# Shaping a minibinder against a bacterial antitoxin

An arginine on a loop, long and positively charged, stands beside a patch of valine-rich strands in this binding site. The target is a prevent-host-death family antitoxin from a type II toxin-antitoxin system of Gemmatimonadota.

Target sequence: MDWSPDEMDRLERAIIDGSRVQLTRRGTEYVVIPRQIKSNGPIETVVGVTSTGDELSFNLPDLEQFVVLE

Starting minibinder, 91 residues: MEIKNIEYLGYNKELESYVYKFDVVYKGKTYEVKAFVFRAKVEGEEFWIIAYKIKGEDPHLVNKAYGPDTPLEALLAVLDSIKEKVEKVLN

In silico complex, binder last:
Amino acid sequence: MDWSPDEMDRLERAIIDGSRVQLTRRGTEYVVIPRQIKSNGPIETVVGVTSTGDELSFNLPDLEQFVVLE
Amino acid sequence: MEIKNIEYLGYNKELESYVYKFDVVYKGKTYEVKAFVFRAKVEGEEFWIIAYKIKGEDPHLVNKAYGPDTPLEALLAVLDSIKEKVEKVLN
């Protein structure tokens, strides 16, 4: 997906607040506590912990859906 | 397919989840599943998320439950859906 400034702000706020987010990548849903956003050259990644305790990284352009869970 | 031995493991503070473990018996083999159950809210609608994983498998699996009042009731409400998703992973 293309990330708008508002979507990026919501992701950054979720990191600050420790909120969970729902992410979709290649048709698979993940529930993640996002921890940081890193740059890998021109590509930004979000690093987080899934709700089952696994640490994963997601390239932001590869994500198909982003929803903040309260 | 049969789900057995549902056990409450306690509340995980870091994942803010009620944690359950259970066995899935499928084609003569037993697989351990951990489920992490928590309350979520989107646009004013509250529901339970059940996130679970088969021990030794990579897929992260998710179901939602809208009616139950407790994490155990939420898990029980989605057991049939869990069986379907686990079967897809194991086939």

All structures and binding effects here come from computation rather than experiment. Each candidate makes one swap in the reference, the best binder so far.

## Histidine in place of Lys41

Problem: On the binder's fourth strand, Lys41 lies against target Glu70, and their backbones share a hydrogen bond. How does histidine fare?

Solution: It is predicted to bind worse. The backbone bond survives but the packing disappears, which alone may not explain the decline.

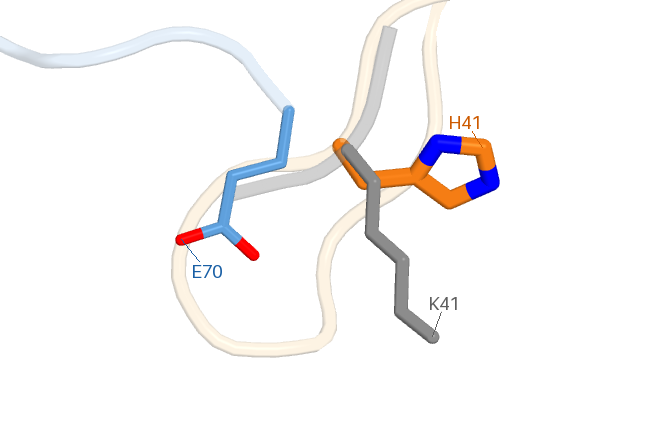
Histidine (orange) in place of Lys41 (gray), with target Glu70 in blue. Each close-up shows one of several predicted models, with close polar atoms joined by dashes; some don't hold up in repeat predictions, and the text doesn't count them.

## Arginine in place of Ser17

Problem: Ser17, on the binder's third strand, hydrogen-bonds to target Arg20. What does arginine do here?

Solution: It is predicted to impair binding severely, and no reliable complex emerges. A large positive side chain may crowd and repel Arg20.

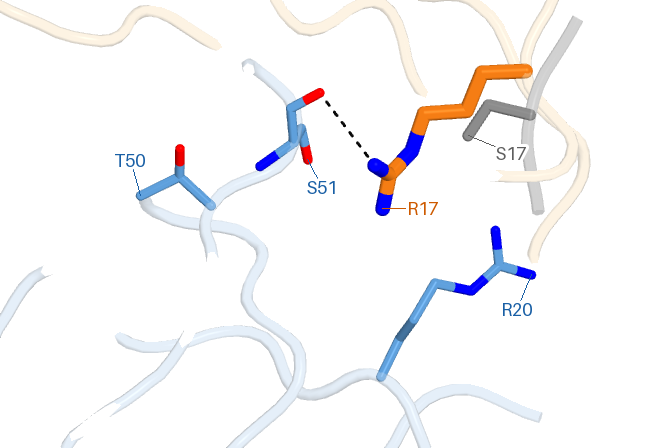
Arginine in place of Ser17, with target Arg20, Thr50 and Ser51.

## Glutamine in place of Lys41

Problem: How does glutamine compare with the binder's Lys41, the backbone partner of target Glu70?

Solution: Predicted binding is about the same, so lysine stays. Like histidine, glutamine keeps the backbone bond and loses the packing, so the contacts do not explain why the two differ.

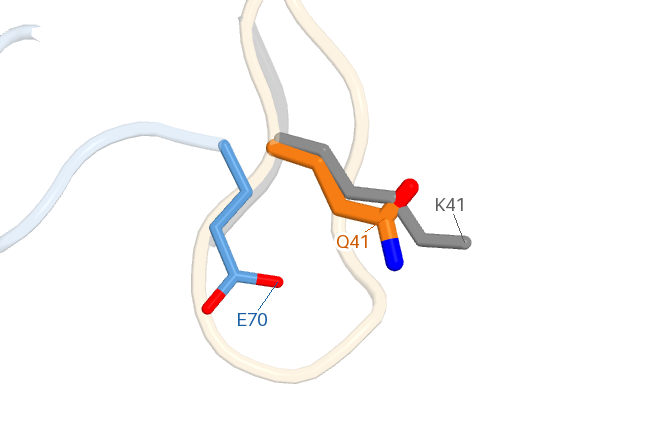
Glutamine in place of Lys41, with target Glu70.

## Alanine in place of Val42

Problem: Val42, on the binder's fourth strand, rests against target Val67 and Leu69. What follows from alanine?

Solution: The candidate matches the reference in silico and is not kept. Alanine only grazes target Val67, Val68 and Leu69, suggesting that valine's packing adds little.

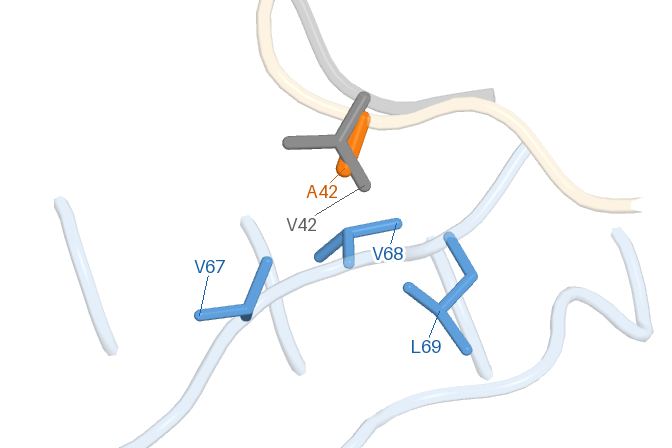
Alanine in place of Val42, with target Val67, Val68 and Leu69.

## Lysine in place of Tyr52

Problem: Tyr52, on the binder's fifth strand, just brushes target Thr52. What is the effect of lysine?

Solution: The candidate is predicted to bind more weakly. Lysine also brushes Thr52, and binder Leu15 gains contact with that threonine. The contacts offer no clear cause; perhaps tyrosine supports the binder's own fold.

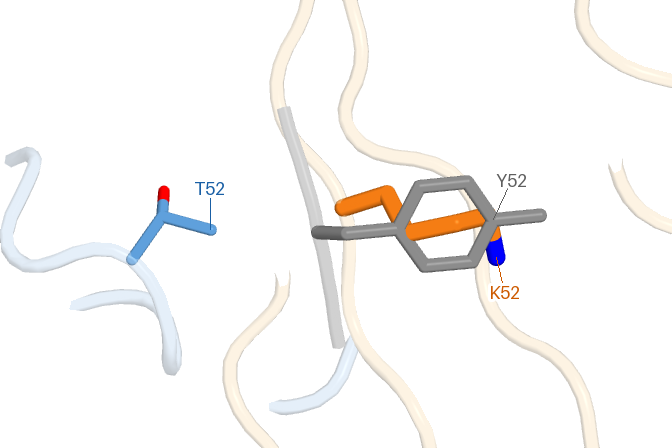
Lysine in place of Tyr52, with target Thr52.

## Proline in place of Lys41

Problem: Binder Lys41 pairs its backbone with that of target Glu70. What happens with proline?

Solution: It is predicted to bind far worse, with no dependable placement on the target. Proline lacks an amide hydrogen and distorts strands, so it probably disrupts the pairing.

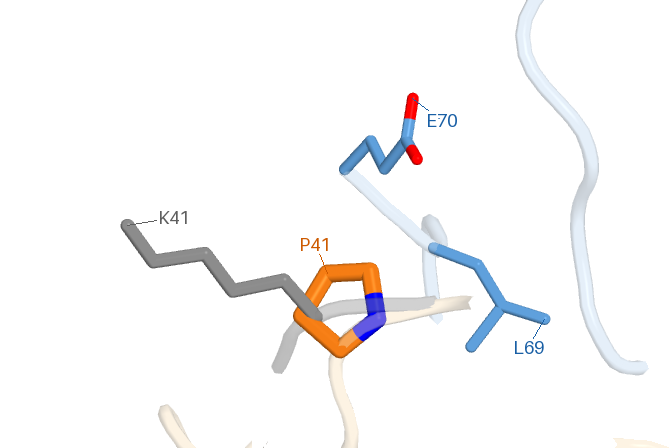
Proline in place of Lys41, with target Leu69 and Glu70.

## Arginine in place of Leu15

Problem: Leu15, in a binder loop, touches target Gly53 and makes a backbone hydrogen bond to target Arg20. How does arginine compare?

Solution: Predicted binding hardly changes, and the starting design remains the reference. Arginine keeps that bond, lies against target Ser51 and bonds to the serine's backbone. Repulsion from nearby target Arg35 may cancel these gains.

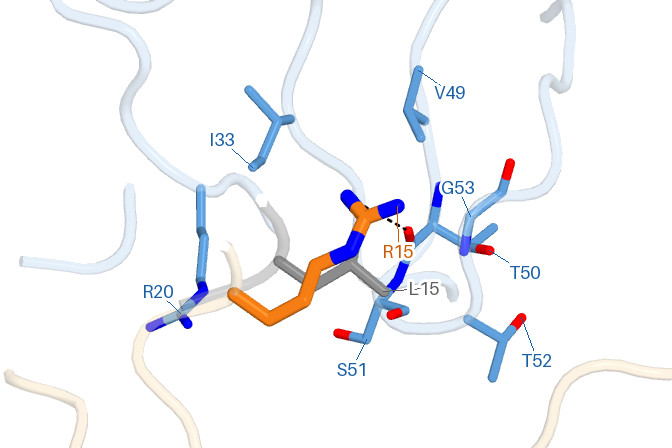
Arginine in place of Leu15, with target residues including Arg20, Ser51 and Gly53.

## Arginine in place of Glu16

Problem: Glu16, on the binder's third strand, hydrogen-bonds through its backbone to target Arg20. What does reversing its charge with arginine do?

Solution: The candidate is predicted to bind far more tightly and becomes the reference. Arg16 keeps the backbone bond and adds a hydrogen bond to the backbone of target Gly18. This extra hold on the loop plausibly outweighs both the like charge of Arg20 and the loss of binder Ser17's bond to it.

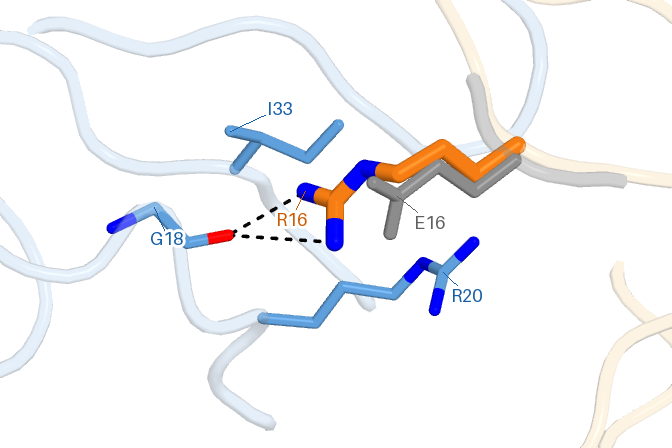
Arginine in place of Glu16, with target Gly18, Arg20 and Ile33.

## Leucine in place of Phe36

Problem: Phe36, on the binder's fourth strand, covers target Ser51 and Thr52. How does leucine perform?

Solution: It underperforms badly in silico. Leucine reaches only Ser51, and losses elsewhere include the salt bridge from binder Lys53 to target Asp54. The broad ring probably seats this target loop in a way leucine cannot.

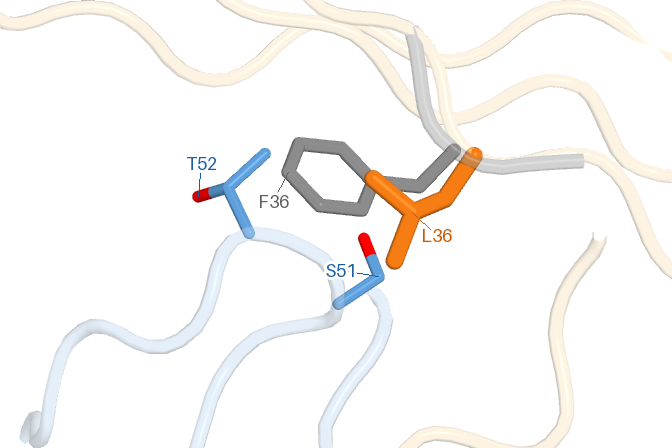
Leucine in place of Phe36, with target Ser51 and Thr52.

## Arginine in place of His60

Problem: His60, in a binder loop, nestles against target Tyr30, Val31, Thr50 and Thr52. What results from arginine?

Solution: It is predicted to bind far worse. Arginine gives up those neighbours for a salt bridge with target Asp54, apparently a poor trade for the fit of a compact ring.

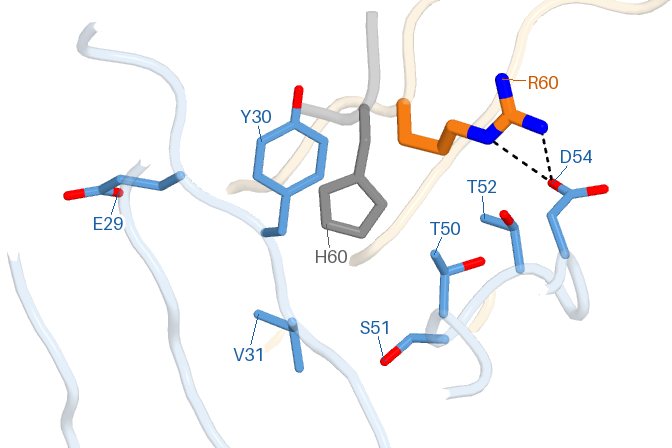
Arginine in place of His60, with target residues including Tyr30, Val31, Thr50, Thr52 and Asp54.

## Phenylalanine in place of Leu15

Problem: Binder Leu15 still touches target Gly53 and bonds through its backbone to target Arg20. What does phenylalanine do?

Solution: It is predicted to improve binding and joins Arg16 in the reference. The backbone bond persists, while the ring settles among target Arg20, Val31, Val32, Ile33, Thr50 and Ser51. Burying this largely nonpolar patch likely explains the gain. Binder Phe38 and Ala40 also now reach target Leu69, although binder Lys53 loses its salt bridge.

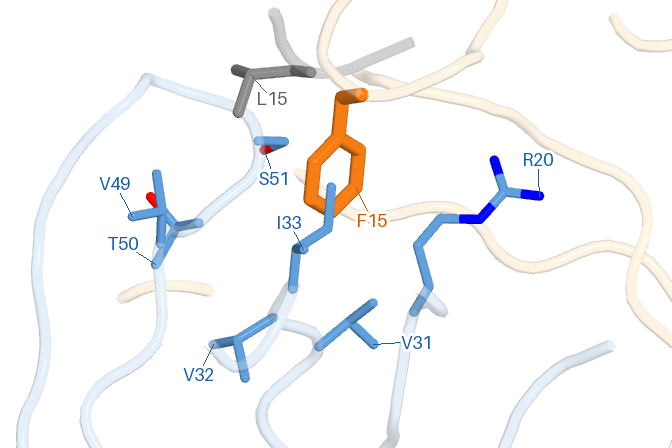
Phenylalanine in place of Leu15, with target residues including Arg20, Val31, Val32, Ile33, Thr50 and Ser51.

## Leucine in place of His60

Problem: Binder His60 now contacts target Thr50, Asp54 and Leu56, with a hydrogen bond to Asp54. How does leucine fare?

Solution: It is predicted to bind more weakly. Only the Thr50 contact remains, probably because a nonpolar side chain makes an unsuitable partner for the aspartate.

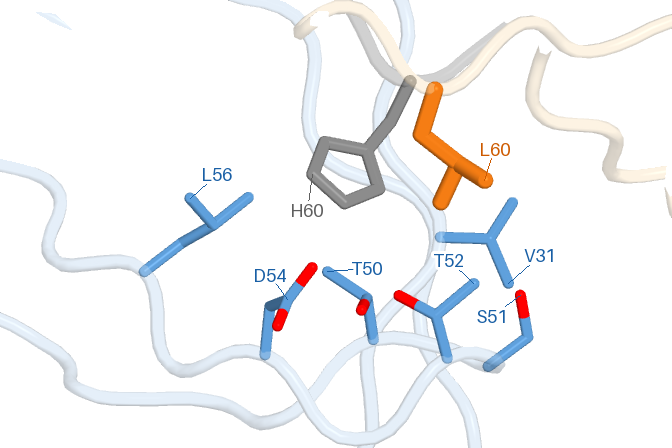
Leucine in place of His60, with target residues including Thr50, Asp54 and Leu56.

## Glutamine in place of Ala40

Problem: Ala40, on the binder's fourth strand, sits against target Leu69. What happens with glutamine?

Solution: The candidate greatly underperforms in silico, and its bound arrangement is uncertain. There may be too little room here for a long side chain.

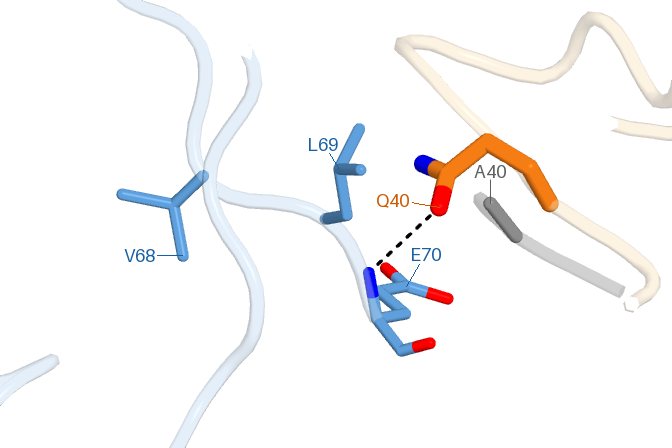
Glutamine in place of Ala40, with target Val68, Leu69 and Glu70.

## Glutamate in place of Phe38

Problem: Phe38, on the binder's fourth strand, touches target Arg20, Val31 and Leu69. What is the effect of glutamate?

Solution: It is predicted to impair binding greatly. Glutamate forms a salt bridge with Arg20 but leaves Val31 and Leu69, and binder Phe15 loses part of its packing. Charge pairing seems unable to replace the nonpolar cluster.

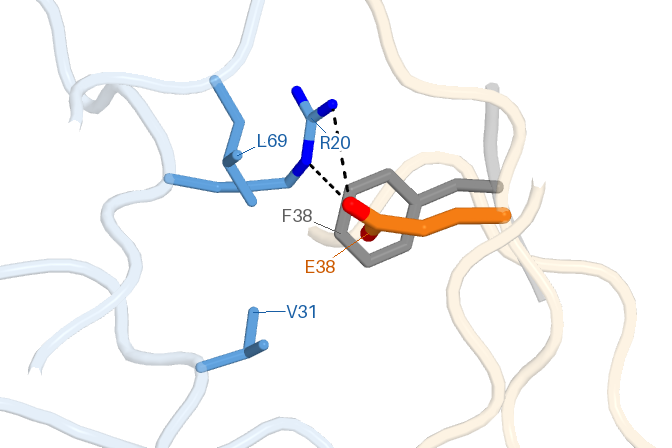
Glutamate in place of Phe38, with target Arg20, Val31 and Leu69.

## Serine in place of Phe38

Problem: How does small, neutral serine perform where binder Phe38 meets target Arg20, Val31 and Leu69?

Solution: It is predicted to bind far more weakly. Serine only hydrogen-bonds to Arg20, and binder Arg16 loses its bonds to target Gly18 and Arg20. The ring likely both covers nonpolar surface and keeps neighbouring contacts aligned.

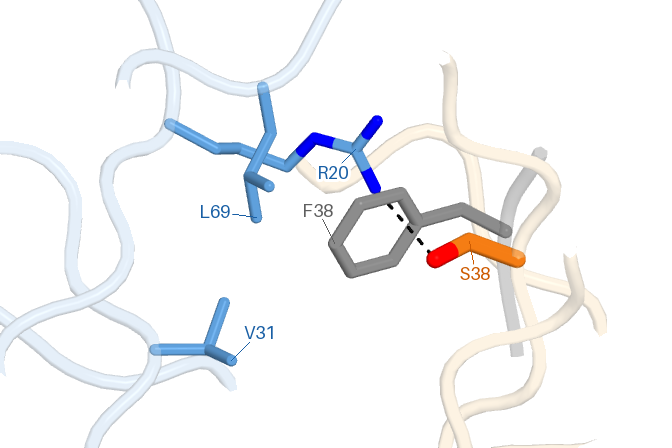
Serine in place of Phe38, with target Arg20, Val31 and Leu69.

## Serine in place of Ala40

Problem: Binder Ala40 rests on target Leu69. What follows from serine?

Solution: The candidate is about level with the reference in silico, and alanine stays. Serine merely skims target Leu69 and Glu70. Taken with glutamine's result, this suggests that small size matters more than close packing.

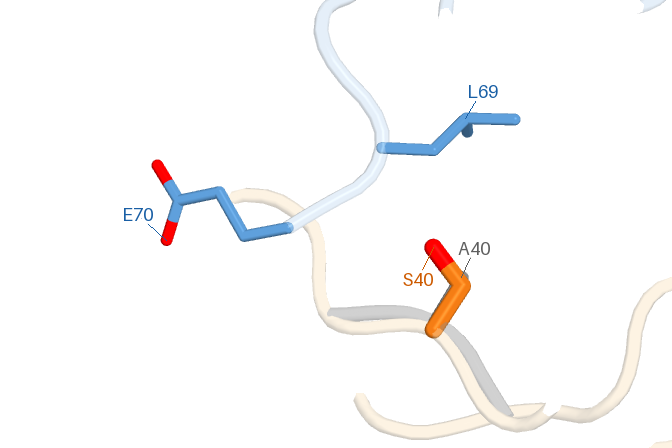
Serine in place of Ala40, with target Leu69 and Glu70.

## Tyrosine in place of Val62

Problem: Val62, on the binder's sixth strand, contacts target Glu29 and Val31. How does tyrosine compare?

Solution: It is predicted to bind far worse. Tyrosine keeps both contacts, reaches target Gln22 and hydrogen-bonds to Glu29. However, binder Lys64 loses its bond to Gln22, and binder Ala40 and His60 part from target Leu69 and Leu56, respectively. The bulky ring may wedge the surfaces apart.

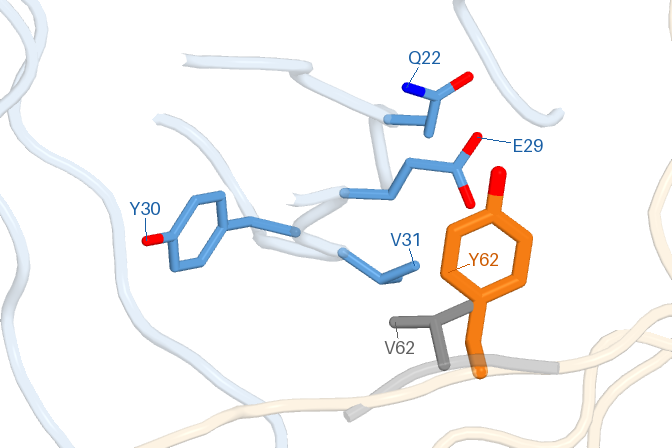
Tyrosine in place of Val62, with target Gln22, Glu29, Tyr30 and Val31.

## What this target wants

The best design carries phenylalanine in place of Leu15 and arginine in place of Glu16, and is predicted to bind far better than the start.

Final sequence: MEIKNIEYLGYNKEFRSYVYKFDVVYKGKTYEVKAFVFRAKVEGEEFWIIAYKIKGEDPHLVNKAYGPDTPLEALLAVLDSIKEKVEKVLN

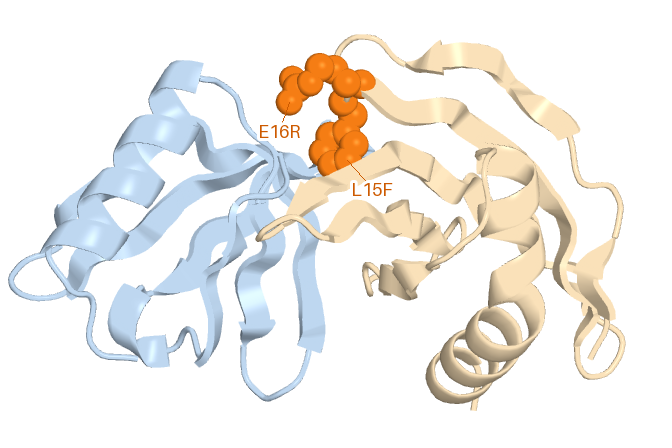
The final complex, with the target pale blue, the binder pale orange and the swapped side chains, Phe15 and Arg16, as orange spheres.

The predictions favor aromatic rings at binder positions 15, 36 and 38, which together cover target Arg20, the strand around Val31, the loop at Ser51 and Thr52, and Leu69. Around these rings, they favor arginine at 16 to reach the backbone of target Gly18, compact and polar histidine at 60 beside target Asp54, and lysine or glutamine at 41, with a backbone free to pair with target Glu70.

They also favor modest side chains where space appears limited: serine at 17, alanine or serine at 40, and valine at 62. Position 42 tolerates alanine, while 52 prefers tyrosine to lysine. The modelled results argue against bulk at those tight positions, proline in the pairing strand, and trading a well-packed ring for a salt bridge or hydrogen bond.